The target is a DUF1878 family protein from Bacillaceae.

Target sequence: MNEFEKRLDKLEYHQQLILRMIGDTEMQLYYLIIDKNLSRKETEELLNLCDNLNKEIEKQKAEGYVTFNPLLIELKSKLIPSITPGELIQACLKQGVYISLMKELQKSL

Starting binder sequence: MRRRATRAERRRLVREFDRLERRFLRLFRRAKPALRRFQRASGAARSAIRREILDLAAAGREILRKLRAVLRRLSQ

All structures and outcomes here are computed predictions, not measurements, and real binding may differ.

What does R46N do to the binder's second helix, where the arginine rests against target T25?

Result: The variant scores level with the starting design, which remains the incumbent. The shorter asparagine only grazes T25, and binder R36 loses its contact with target Y31, suggesting that neither contact is essential.

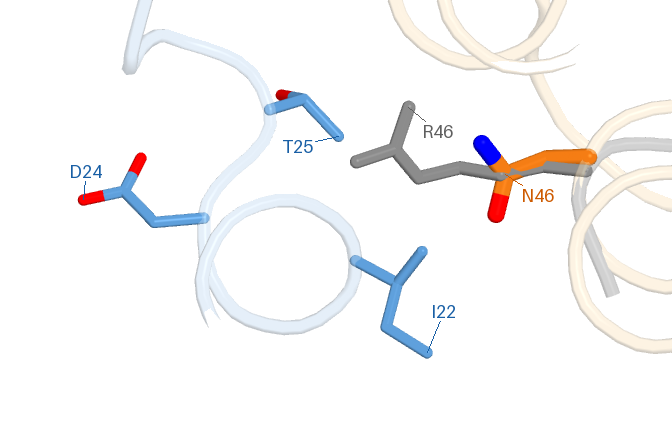
R46N is shown with the old side chain in gray, the new one in orange, and target I22, D24 and T25 in blue. The close-ups each come from a single predicted structure, whose polar contacts are dashed; the description keeps to bonds found in a majority of the models.

In the binder's first helix, F17 lies against target F4 and R7, while Q39 skims target M21, T25, Q28 and Y31. How does F17R/Q39V fare?

Result: The pair is predicted to weaken binding and is dropped. The binder cannot be placed reliably, so there are no contacts to interpret. Replacing an aromatic ring with a positive charge beside target R7 may be costly, but Q39V could also contribute.

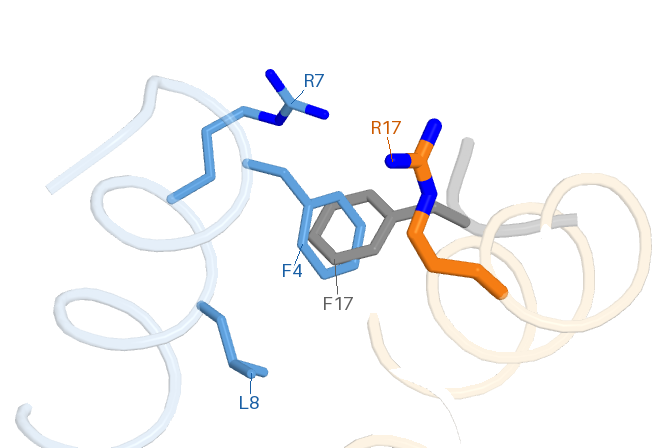
F17R is shown with target F4, R7 and L8.

What follows from K32Q, at a first-helix lysine that brushes target Y31, I34 and D35?

Result: The calculation has no preference, and the incumbent stays. The glutamine just reaches I34, and binder Q39 settles against Y31. The lysine's charge apparently gains little from the nearby D35.

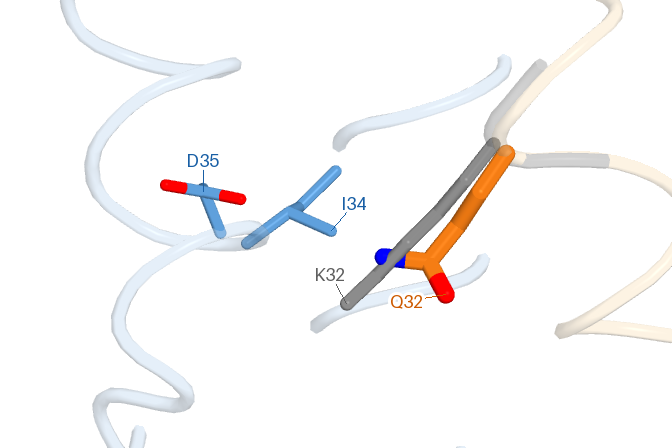
K32Q appears beside target I34 and D35.

One helical turn along, binder R36 leans on target Y31. What is the effect of R36N?

Result: Predicted binding is essentially unchanged, so R36 remains. The asparagine makes only a glancing contact with Y31, another sign that the arginine's packing there adds little.

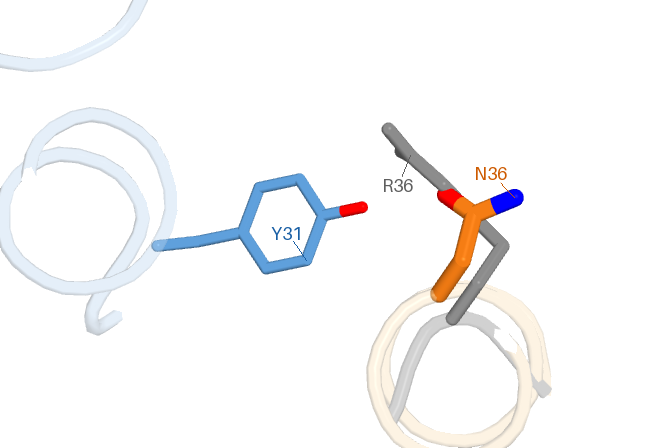
R36N is drawn next to target Y31.

Binder A57, in the second helix, forms a hydrogen bond to target Q15 through its backbone. How does A57V compare?

Result: It scores about the same as the incumbent and is not kept. Valine packs against target Q15 and L19 in place of the hydrogen bond. Binder F24 also meets Q15, while binder R36 leaves target Y31, so gains and losses may cancel.

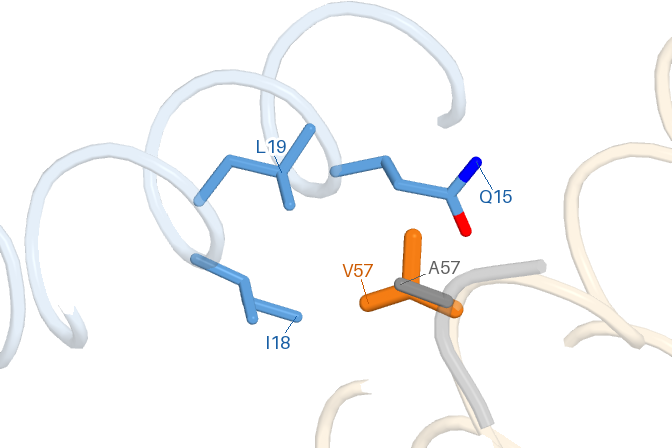
A57V is shown with target Q15, I18 and L19.

Binder K32 has only faint contact with target Y31, I34 and D35, as does binder Q39 with target M21, T25, Q28 and Y31. What happens with K32L/Q39W?

Result: This variant is predicted to strengthen binding and becomes the incumbent. L32 sits against target Y31 and I34. W39 covers target M21, E26, M27 and Y31 and forms a hydrogen bond to the M21 backbone. Firmer hydrophobic packing around Y31 probably outweighs two losses: binder R46's contact with target T25 and binder R50's hydrogen bond to the target I22 backbone. Neither change can be credited alone.

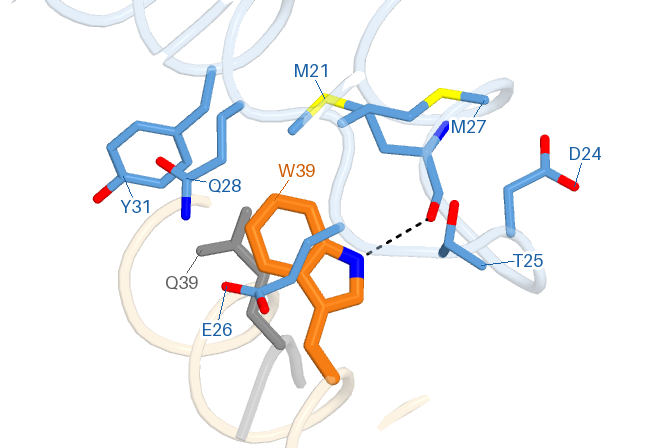
Q39W is shown among target residues including M21, E26, M27 and Y31.

Binder L35, in the first helix, contacts target I18 and M21, and the backbone of binder A57 bonds to target Q15. What does L35P/A57F do?

Result: The variant scores far below the incumbent and is discarded. P35 retains only M21, and binder W39 loses its hold on target M21 and M27, though it gains T25. F57 lies against target Q15 and L19. Proline lacks the backbone hydrogen that a helix needs and may distort this stretch, but crowding by F57 cannot be excluded.

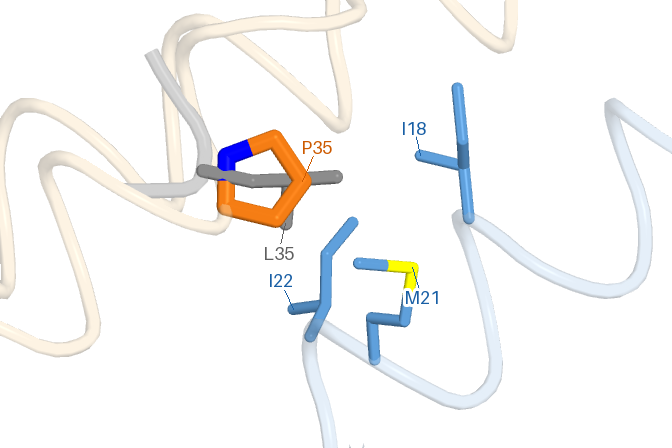
L35P appears with target I18, M21 and I22.

Binder D18 makes a salt bridge from the first helix to target R7, while L64 on the binder's second helix touches target L11, E12 and Q15. How is D18F/L64F judged?

Result: The calculation disfavors it, and the incumbent stands. F18 meets target F4 and R7, and F64 adds target L8 to the leucine's contacts, while binder R68 loses L8. The extra packing may not repay the lost salt bridge, or the ring at 64 may fit less well.

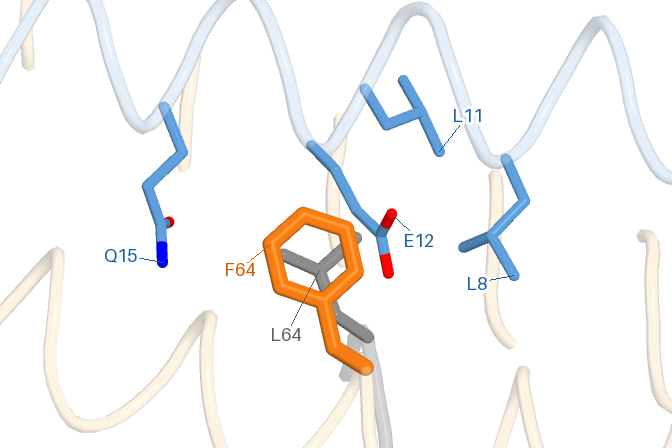
L64F is drawn with target L8, L11, E12 and Q15.

What comes of A31K/R36L in the first helix, where the alanine hardly reaches target I18 and the arginine rests on target Y31?

Result: There is no clear shift in predicted binding, and neither change is kept. K31 lies along I18 and forms a hydrogen bond to target Q15, while L36 maintains the Y31 contact. The new bond may do little more than replace bonds to water.

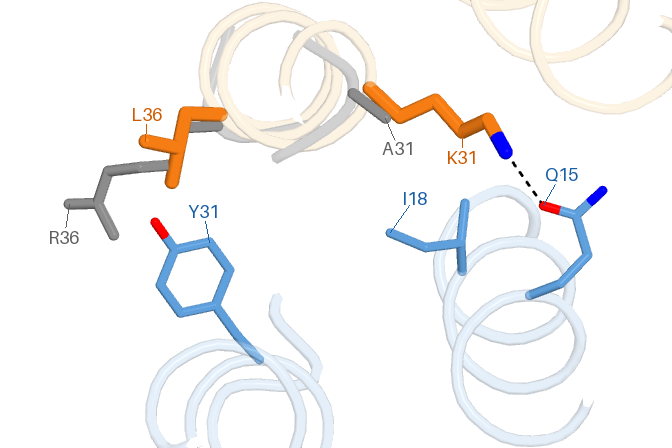
A31K/R36L is shown with target Q15, I18 and Y31.

Binder F17 contacts target F4 and R7, and binder R50, in the second helix, lies against target I22. Where does F17I/R50M rank?

Result: It scores below the incumbent and is set aside. I17 keeps F4 but loses R7, M50 still touches I22, and binder W39 loses its hydrogen bond to target M21. A flat phenyl ring may suit the arginine better than a branched side chain does, although the two changes are not separated.

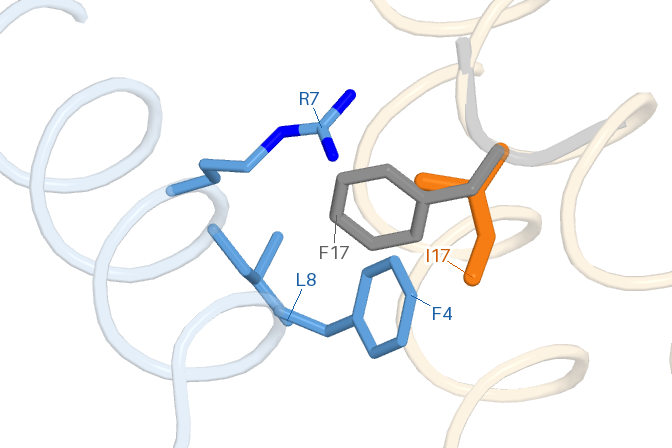
F17I appears beside target F4, R7 and L8.

Near the end of the second helix, binder L71 sits against target F4 and E5. What does L71I do?

Result: The calculation is indifferent, so leucine stays. Isoleucine holds both contacts and also reaches target L8, suggesting that either hydrophobic shape fits.

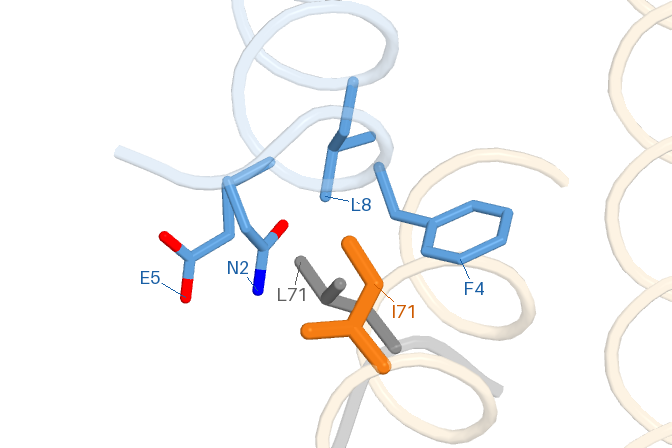
L71I is shown with target N2, F4, E5 and L8.

In the first helix, binder L35 touches target I18 and M21, and binder F38 touches target I22. What is the outcome of L35F/F38I?

Result: The pair is strongly favored by the calculation and is carried into the incumbent. F35 spans target I18, M21, I22, T25 and Y31, while I38 meets T25. Binder W39 moves off target M21 and E26 to pack against T25 and bond to its backbone, and binder L32 gains target D35. A ring at 35 probably fills this largely hydrophobic patch better than one at 38, but the gain belongs to the pair.

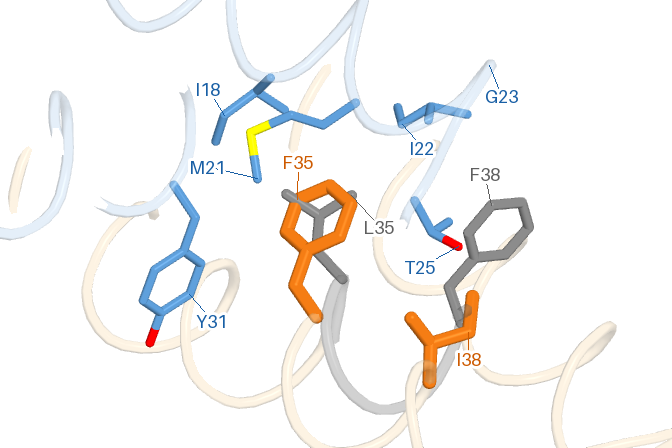
L35F/F38I is drawn with target I18, M21, I22, G23, T25 and Y31.

With binder F17 still against target F4 and R7, and binder R50 against target I22, how does F17W/R50Q perform?

Result: Binding is predicted to weaken, and the incumbent is retained. W17 adds target L8, but Q50 nearly loses I22. Binder L71 comes away from L8 and binder E21 from target L11. The larger ring may displace its neighbors, and the shorter side chain at 50 may also carry a cost.

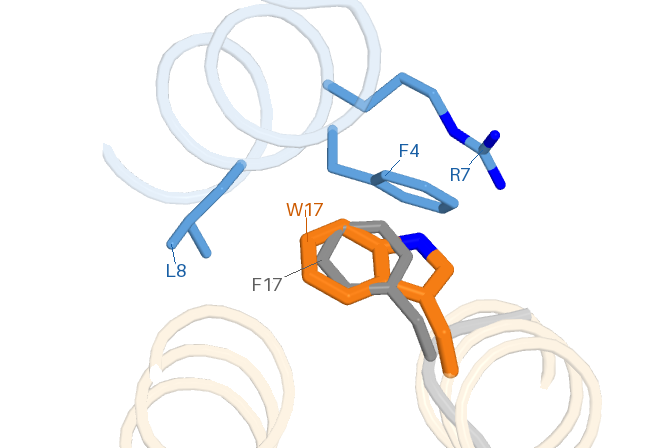
F17W is shown beside target F4, R7 and L8.

Binder W39 now contacts target T25, Q28 and Y31 and bonds to the T25 backbone, while binder A57 has its backbone bond to target Q15. What follows from W39Q/A57M?

Result: The variant is predicted to weaken binding greatly and is rejected. Both hydrogen bonds survive, and M57 adds packing against target Q15, I18 and L19, but Q39 loses the tryptophan's packing. Loss of the broad indole surface is a likely cause, although the added bulk at 57 may share the blame.

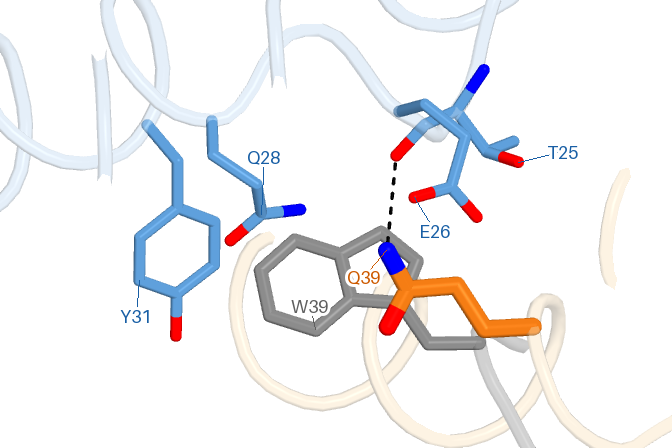
W39Q appears with target T25, E26, Q28 and Y31.

Binder S75, at the end of the second helix, has no consistent contact with the target. What does S75N do?

Result: It scores on a par with the incumbent and is not adopted. The asparagine forms hydrogen bonds to target N2 and E5. So near the chain ends, flexibility and competition from water may make these bonds worth little.

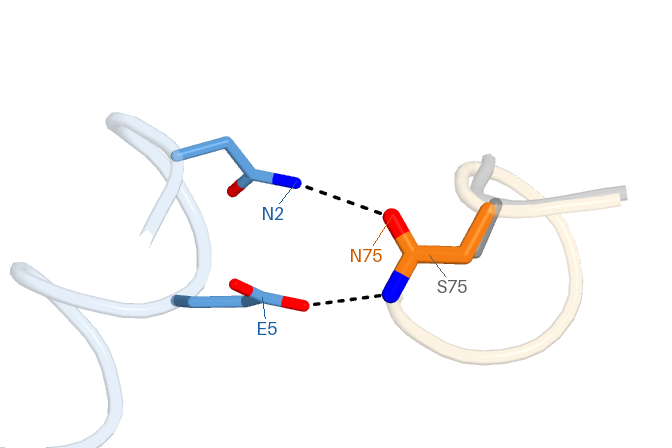
S75N is drawn next to target N2 and E5.

What is the effect of F28V, at a first-helix ring that lies against target H14, I18 and I34?

Result: The variant scores above the incumbent and replaces it. Valine loses H14 and only brushes I18 and I34, so the contacts do not explain the gain. Relief of crowding is one possibility.

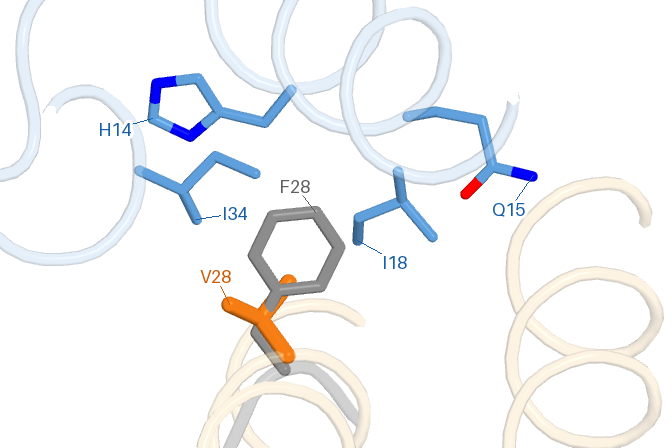
F28V is shown with target H14, Q15, I18 and I34.

On the second helix, binder R68 forms a salt bridge with target E12, and binder S75 has no lasting partner. How does R68Q/S75N compare?

Result: Predicted binding holds steady, and the incumbent is unchanged. Q68 makes a hydrogen bond to E12 and rests on target L8, while N75 again bonds to target N2 and E5. A neutral polar partner for E12 seems adequate in this setting.

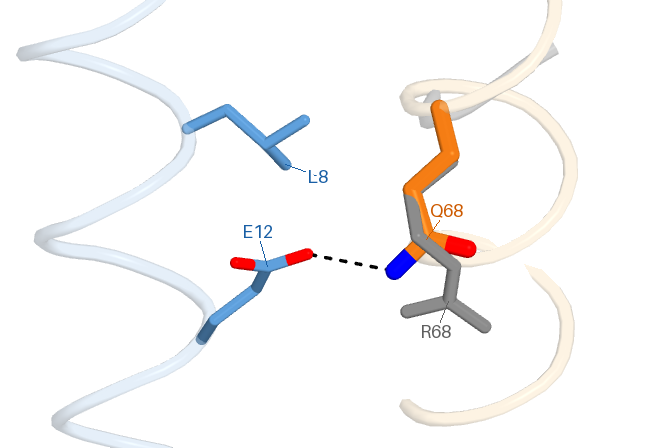
R68Q appears beside target L8 and E12.

Neither binder R4, in a loop, nor binder R10, in the first helix, keeps a regular contact with the target. What happens with R4K/R10W?

Result: The calculation rates it much like the incumbent, which stays. K4 remains unengaged and W10 only grazes target F4, so both probably lie too far out to matter much. Binder R46 loses a salt bridge to target E26 without an evident net cost.

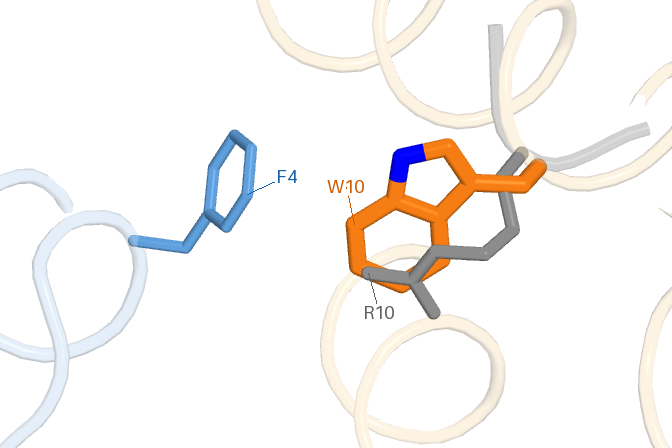
R10W is shown with target F4.

Binder I38 touches target T25, and binder L67, in the second helix, touches target L8. Where does I38Y/L67W stand?

Result: It roughly ties with the incumbent and is not carried forward. Y38 contacts target G23 and bonds to its backbone, and W67 covers target L8 and L11. Binder W39 gives up its packing and hydrogen bond at T25 for contacts with target M21 and E26. The larger rings appear to rearrange the interface without improving it.

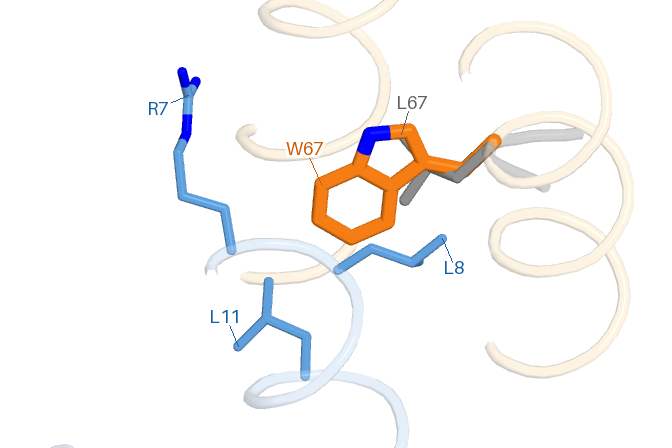
L67W is drawn with target R7, L8 and L11.

The best design overall is the last incumbent, F28V/K32L/L35F/F38I/Q39W. It scores far above the starting design, and its interface is predicted with confidence.

Final binder sequence: MRRRATRAERRRLVREFDRLERRFLRLVRRALPAFRRIWRASGAARSAIRREILDLAAAGREILRKLRAVLRRLSQ

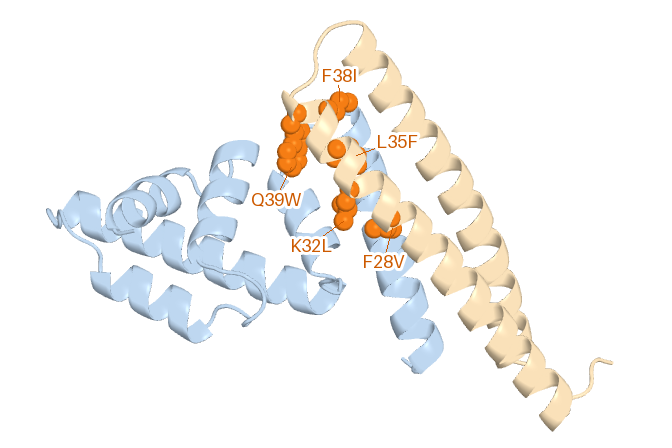
The whole final complex shows the target in pale blue and the binder in pale orange, with side chains that differ from the start as orange spheres.

For this target, the predictions favor broad hydrophobic coverage of the patch formed by its I18, M21, I22, T25, Y31 and I34. The binder supplies this with aromatic rings at 35 and 39 and aliphatic side chains at 32 and 38, although these gains come in pairs. At nearby binder position 28, the smaller valine is preferred to phenylalanine.

Along the target's F4, L8 and L11, the favored design keeps a hydrophobic strip of binder V14, F17, F24, L64, L67, L71 and L74, with isoleucine also tolerated at 71. The binder's acidic D18 and E21 pair with target R7, its I53 and L54 cover target I22, and a small alanine or valine at 57 suits target Q15.

The calculation disfavors every variant that replaces binder F17, as well as those with proline at 35, a return to glutamine at 39, phenylalanine or methionine at 57, or phenylalanine at both 18 and 64. These are changes to avoid, though each warning rests on paired changes. Extra hydrogen bonds from binder positions 31 and 75 bring no predicted benefit, and added contacts alone are a poor guide to what the predictions favor.